Reading a minibinder interface on a DUF2470 domain-containing protein

The surface this binder covers is built around a stretch of β-sheet, with a loop joining two of the strands and part of a helix alongside. The strands and loop display a mixture of aliphatic side chains, glycines and charged or polar groups, while the helix presents acids and amides. The target is a DUF2470 domain-containing protein from Nocardioidaceae, and the sequence used here may be a single domain of it.

Target sequence: MIADDLLVRIATHANDEHQADLCRSLSARLGLRPRHIVGVRLSHLTEESVDVSWITLDGGHHVTFRFPETAATPDEVLEQLGRVLTGSRC

The binder is a helical minibinder of 77 residues that faces the target with its first and third helices.

Starting design: PTLRELLAEFFGLLAAILGSPDEREREILARLARRVARRVQVAARRGGASAEEVRTFGEILTTQIKVHMREAAEANQ

All structures and outcomes described here come from computation, and none has been measured in an experiment.

In the starting design, binder helix 1 places Arg4 and Leu7 against target Leu57. Binder Arg4 also forms a salt bridge with target Asp58, and Leu7 reaches target Ile55. Binder helix 3 lies across the sheet, where Phe57, Ile60 and Leu61 all meet that same Ile55, and binder Glu59 pairs with target Arg41. Further along, binder Thr63, Gln64 and Val67 meet Gln19 in the target's helix, and binder Arg70 engages target Asp16 and Glu17. Each mutant is made from the running best and compared with it, beginning with this design. All mutations are in the binder.

Mutant 1. Leu7Gly makes computed binding go down sharply. In helix 1, the leucine rests against target Ile55 and Leu57, where a strand runs into the loop. With glycine, the binder can no longer be placed on the target with confidence, so there are no new contacts to read. Glycine has no side chain to cover these hydrophobic residues and also tends to destabilize helices, and either effect could contribute.

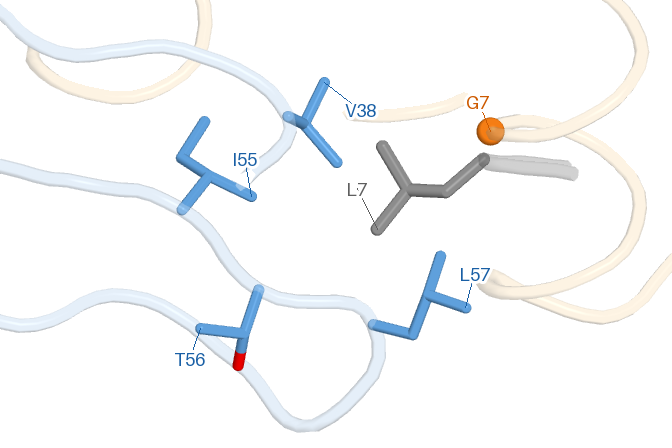
Close-up of Leu7Gly, with the old side chain in gray, the new residue in orange, and target Val38, Ile55, Thr56 and Leu57 in blue. In every panel, a dashed line is a polar contact in that particular model; the discussion ignores those that don't recur across predictions.

Mutant 2. Leu7Ser and Phe10Val together give a design that is predicted to bind far worse. Beforehand, binder Leu7 lies on target Ile55 and Leu57, while binder Phe10, a turn along helix 1, only grazes target Val38. The mutant has no reliable docked arrangement. A small, polar serine is plausibly a poor substitute for leucine on this patch, but its effect cannot be separated from that of the valine.

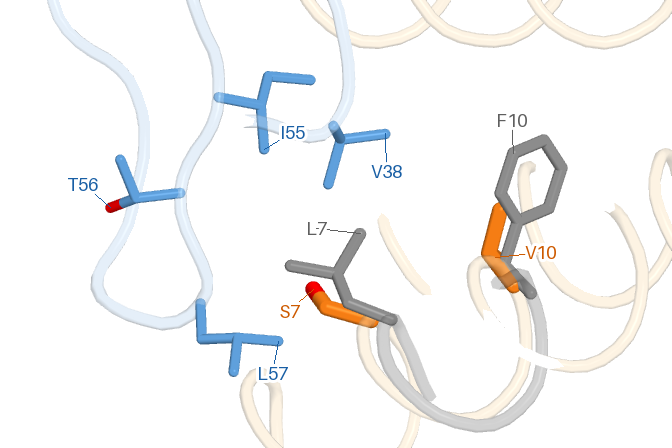
The Leu7Ser and Phe10Val mutations, shown with target Val38, Ile55, Thr56 and Leu57.

Mutant 3. Leu7Ile has a large positive predicted effect, and this mutant becomes the running best. Isoleucine keeps the leucine's contacts with target Ile55 and Leu57 and adds Thr56, which lies between them. The two side chains have the same size and similar hydrophobicity, but isoleucine branches closer to the backbone. Taken with the glycine and serine mutants, this suggests that the site favors a substantial aliphatic group and is sensitive to its shape.

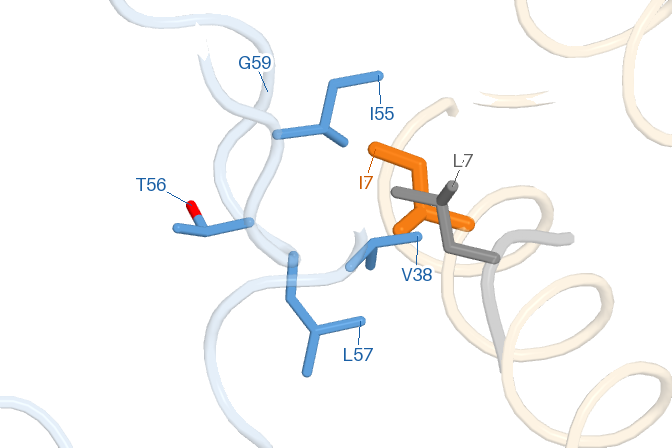
Leu7Ile beside target Val38, Ile55, Thr56, Leu57 and Gly59.

Mutant 4. With Phe57Met, computed binding goes up, and the methionine joins Ile7 in the running best. This helix 3 position lies against target Ile55, Gly59 and Gly60 both before and after the mutation, so the contacts alone do not explain the gain. Glycines leave the target's backbone exposed, and a flexible methionine may follow that surface more closely than a rigid ring can.

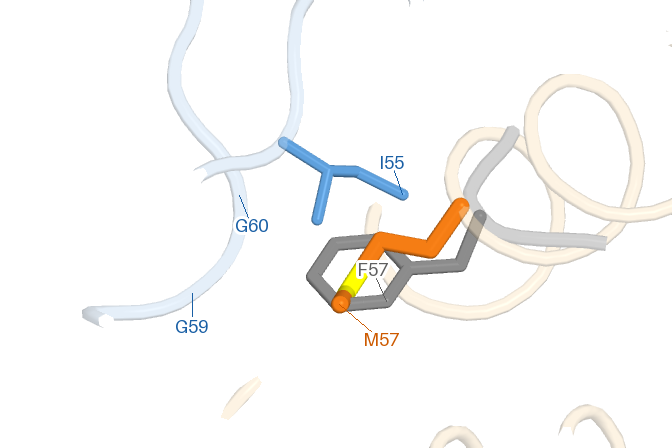
Phe57Met with target Ile55, Gly59 and Gly60.

Mutant 5. The Leu61Ala mutant is expected to be a much weaker binder and is set aside. Binder Leu61, a turn beyond Met57 on helix 3, leans on target Ile55, whereas alanine makes no lasting contact with the target. Alanine suits a helix well, so the likelier cost is the loss of hydrophobic packing, which leaves target Ile55 less fully enclosed.

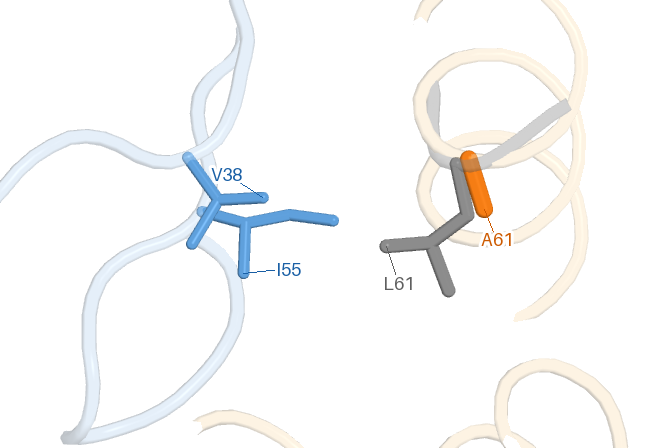
Leu61Ala, drawn with target Val38 and Ile55.

Mutant 6. With Phe11Arg, the design is predicted to bind better, and the arginine is carried forward. The phenylalanine, on helix 1, sits against target Arg35 and Val38. Arginine instead donates a hydrogen bond to the backbone of target Arg35 and lies along target Leu57. This brings its positive charge close to that of Arg35, which would ordinarily count against it. The new interactions appear to outweigh the repulsion, helped perhaps by arginine's combination of an aliphatic stem for packing and a polar tip for hydrogen bonding.

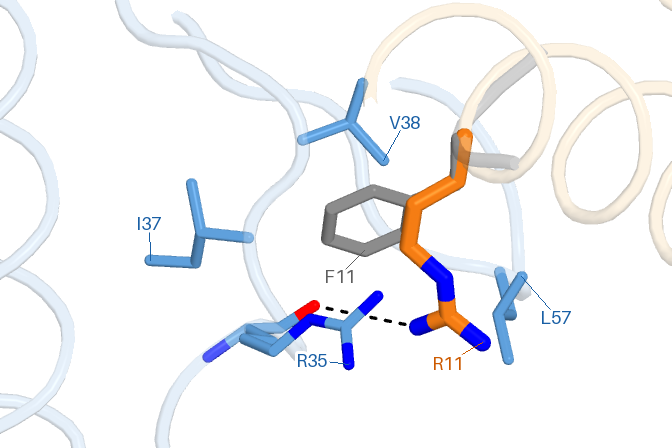
Phe11Arg among target Arg35, Ile37, Val38 and Leu57.

Mutant 7. Phe10Ile leaves computed binding about the same, so the running best keeps its phenylalanine. In that design the helix 1 ring rests on target Val38, while the isoleucine has no persistent contact with the target. Since the contact disappears at no clear cost, it probably contributes little. A side chain can touch the target without doing much to hold the complex together.

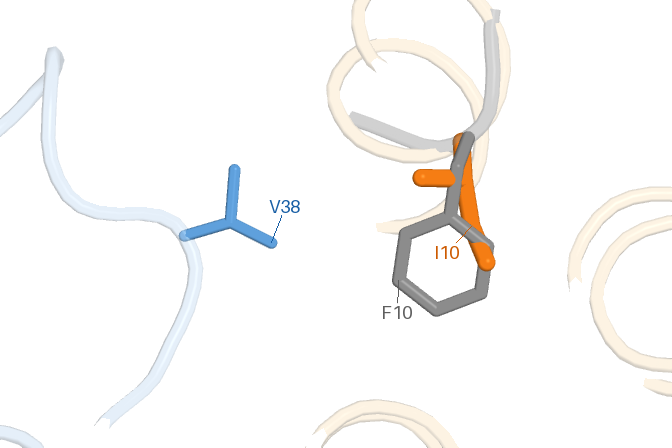
Phe10Ile and target Val38.

Mutant 8. Thr63Glu combined with Arg70Lys has a strongly negative predicted effect. Both positions are on helix 3 and face the target's helix. Binder Thr63 only brushes target Asn15 and Gln19, and the glutamate that replaces it puts a negative charge near target Asp16. At binder position 70, lysine preserves the salt bridge with target Glu17 but loses arginine's hydrogen bond to the backbone of target Asp16. Charge repulsion and the missing bond are both reasonable explanations, and this pair of mutations cannot tell them apart. Neither is kept.

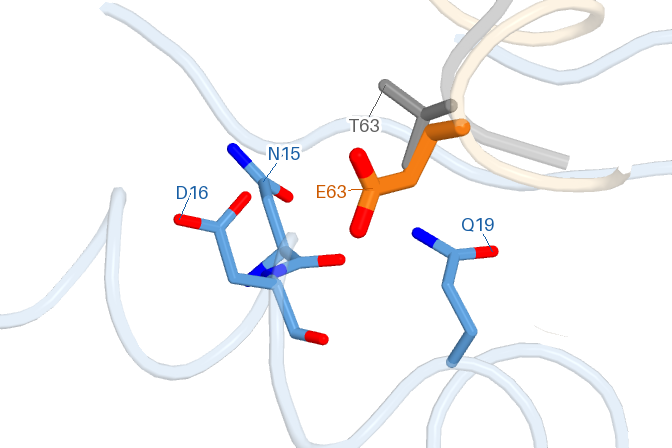
Thr63Glu with target Asn15, Asp16 and Gln19.

Mutant 9. Ile60Val sends computed binding steeply down. From helix 3, binder Ile60 spreads across the sheet, touching target Gly39, Arg41, Ser53, Trp54 and Ile55. Valine no longer reaches Trp54, although it retains the others. It has the same branching and is only one methylene group smaller, so the size of the penalty suggests a closely fitted site that needs the full length of isoleucine.

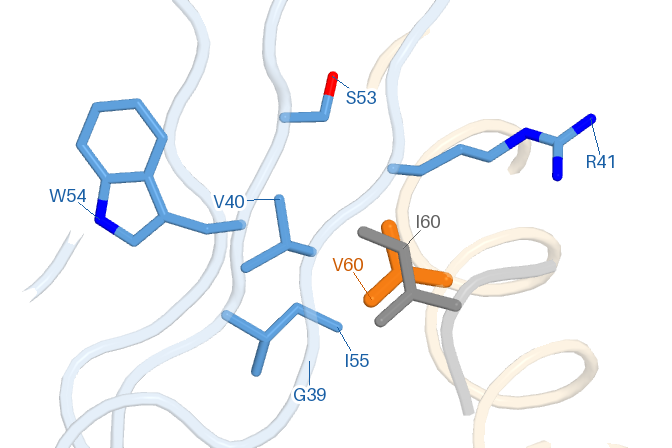
Ile60Val against target Gly39, Val40, Arg41, Ser53, Trp54 and Ile55.

Mutant 10. Ile60Glu gives what is expected to be a far weaker binder. In place of the isoleucine's broad contact with the sheet, the prediction offers no dependable placement of the binder. Target Arg41 might look like a partner for a glutamate, but it already pairs with binder Glu59 in the running best. Position 60 also appears closely packed, and stripping water from a carboxylate there would probably cost more than a salt bridge could return.

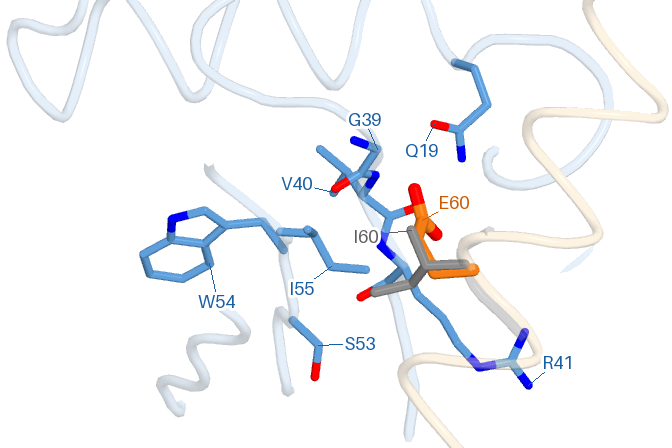
Ile60Glu laid onto the earlier design's pose, with target Gln19, Gly39, Val40, Arg41, Ser53, Trp54 and Ile55.

Mutant 11. For Gln64Lys, the predicted effect is roughly neutral, and the running best is unchanged. The helix 3 glutamine forms a hydrogen bond with target Gln19 and lies over target Val38 and Gly39. Lysine stays in contact with all of these, but its hydrogen bond goes to the backbone of Val38. One polar interaction seems to compensate for the other, with both slender side chains fitting between the target's helix and sheet.

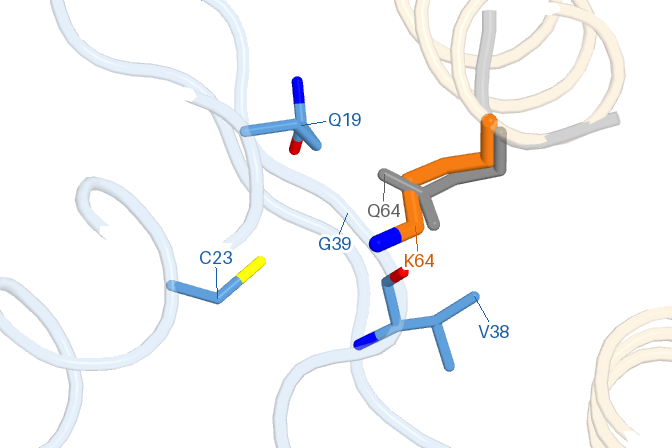
Gln64Lys near target Gln19, Cys23, Val38 and Gly39.

Mutant 12. The Leu61Met mutant is predicted to bind about as well as the running best, which retains leucine. Methionine maintains the contact with target Ile55 that alanine loses. It is nonpolar and close to leucine in volume, so this position seems to tolerate a change of shape as long as its hydrophobic bulk is preserved.

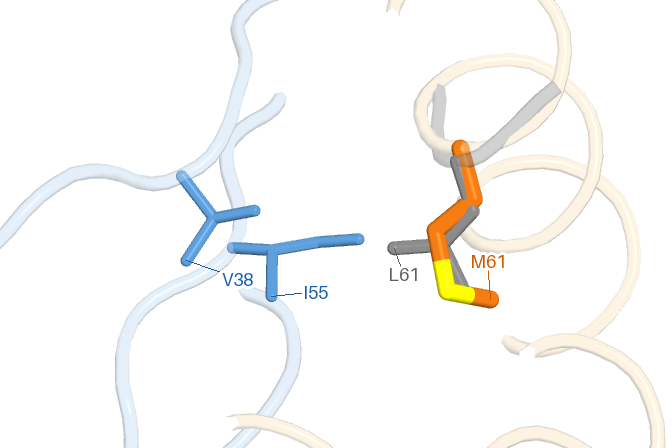
Leu61Met alongside target Val38 and Ile55.

Mutant 13. With Gln64Trp, computed binding goes down a long way. Tryptophan touches target Gln19, Val38 and Gly39 and extends to target Cys23, but the glutamine's hydrogen bond to Gln19 is gone. On helix 1, binder Arg11 also shifts its packing from target Leu57 to target Val38. The bulky ring may be disturbing its surroundings while failing to supply the hydrogen bond that glutamine and lysine each provide. Reaching more of the target does not by itself improve a design.

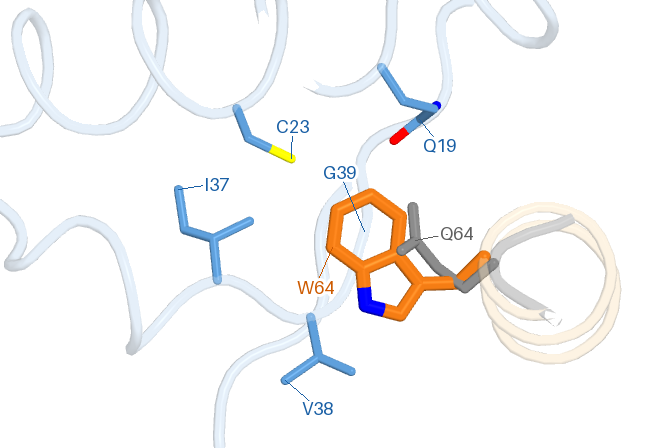
Gln64Trp with target Gln19, Cys23, Ile37, Val38 and Gly39.

Mutant 14. Leu61His yields a design predicted to bind much worse. Histidine still touches target Ile55, as leucine does, so the identity of the partner does not account for the drop. The difference may be chemical: the imidazole ring has polar nitrogens that need hydrogen-bonding partners, and an isoleucine side chain offers none.

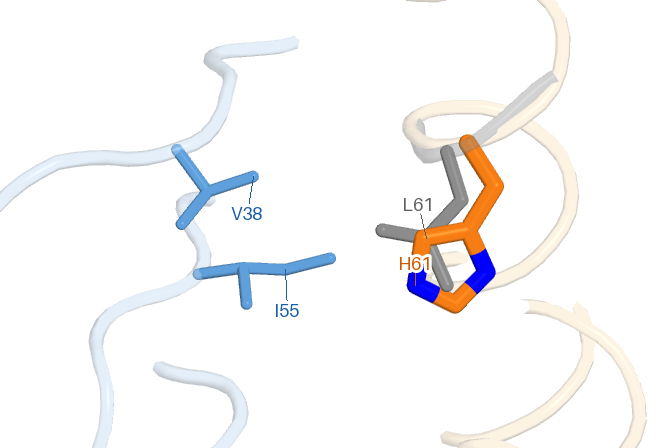
Leu61His, shown with target Val38 and Ile55.

Mutant 15. For Leu61Gln, the predicted effect is large and negative. Leucine covers target Ile55 in the running best, whereas the glutamine mutant has no trustworthy binding geometry to inspect. Glutamine resembles methionine in length and flexibility but ends in a polar amide. Together, the alanine, methionine, histidine and glutamine mutants suggest that binder position 61 needs both adequate size and nonpolar character.

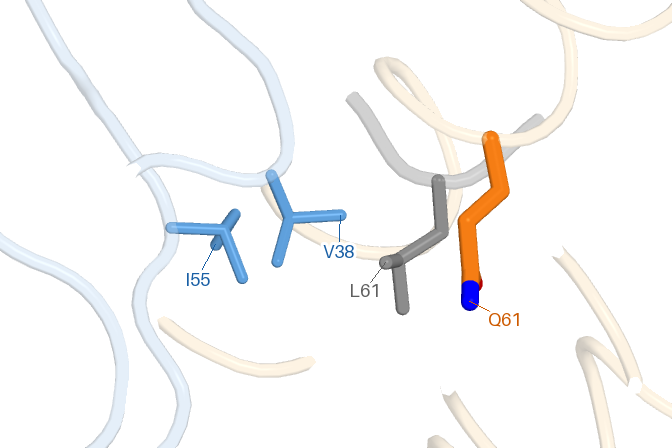
Leu61Gln next to target Val38 and Ile55.

Mutant 16. Ile28Arg with Glu53Met is expected to make a stronger binder, and both mutations enter the running best. Binder position 28, on helix 2, has no sustained contact with the target as either residue. Binder Glu53, on helix 3, has none either, but methionine there reaches Gly60 and His61 on a target strand. Binder Ile60 also picks up a contact with target Val40. Wider coverage of the sheet is a plausible source of the gain, although neither mutation is tested alone and Arg28 could act indirectly through the binder's own structure.

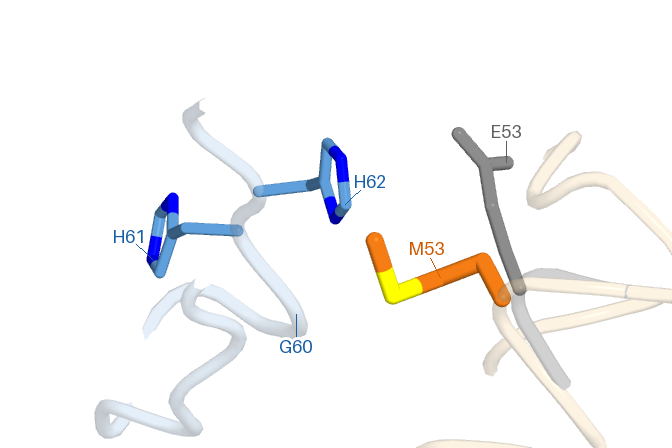
Glu53Met with target Gly60, His61 and His62.

Mutant 17. Phe10Ile, now made in the updated running best, leaves computed binding essentially level and is not adopted. As before, the phenylalanine touches target Val38 and the isoleucine finds no consistent partner. This time binder Arg11 also loses its hydrogen bond to the backbone of target Arg35. That loss carries no evident penalty, which cautions against attributing the benefit of Phe11Arg to the hydrogen bond alone.

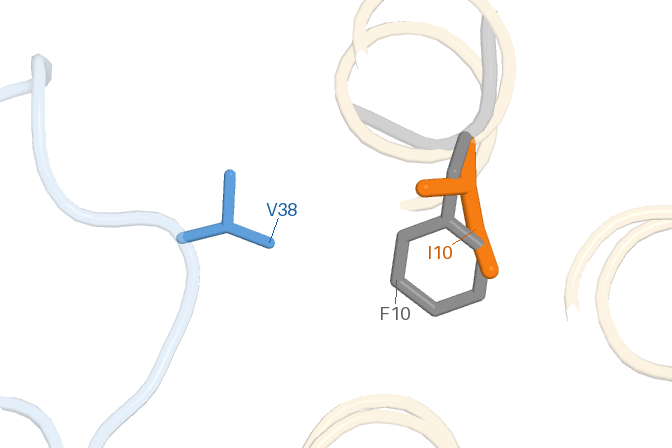
Close-up of Phe10Ile with target Val38.

The best design overall is mutant 16, which carries Leu7Ile, Phe11Arg, Ile28Arg, Glu53Met and Phe57Met. It is predicted to bind far better than the starting design, and its interface is modelled with confidence.

Final design: PTLRELIAEFRGLLAAILGSPDERERERLARLARRVARRVQVAARRGGASAEMVRTMGEILTTQIKVHMREAAEANQ

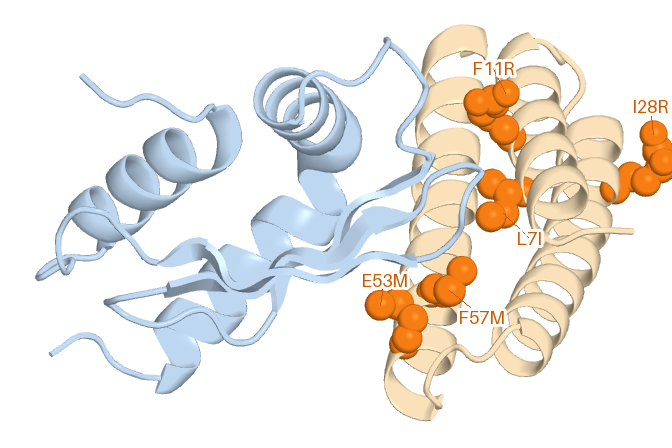
The whole final complex, with the target in pale blue, the binder in pale orange, and the side chains that differ from the start as orange spheres.

The predictions favor a binder that surrounds target Ile55 and its neighbors with well-fitted nonpolar side chains. Binder positions 7, 57, 60 and 61 form this center. Isoleucine is the preferred residue among those tried at 7 and 60, methionine is preferred to phenylalanine at 57, and either leucine or methionine serves at 61. Methionine at binder position 53 extends the covered surface to target Gly60 and His61, although it is supported only in combination with binder Arg28.

Around that center, the predictions favor polar side chains that can reach a partner. These include arginine at binder position 11 and a slender hydrogen-bond donor, glutamine or lysine, at 64. The final model also pairs binder Arg4, Glu59, Lys66 and Arg70 with target Asp58, Arg41, Asp16 and Glu17, respectively, though none of these salt bridges is tested in isolation. Binder position 10 accepts phenylalanine or isoleucine about equally.

The changes to avoid, according to the predictions, are smaller or polar residues at binder positions 7, 60 and 61, a bulky ring at 64, and the combination of an acid at 63 with lysine at 70, facing the target's acidic helix.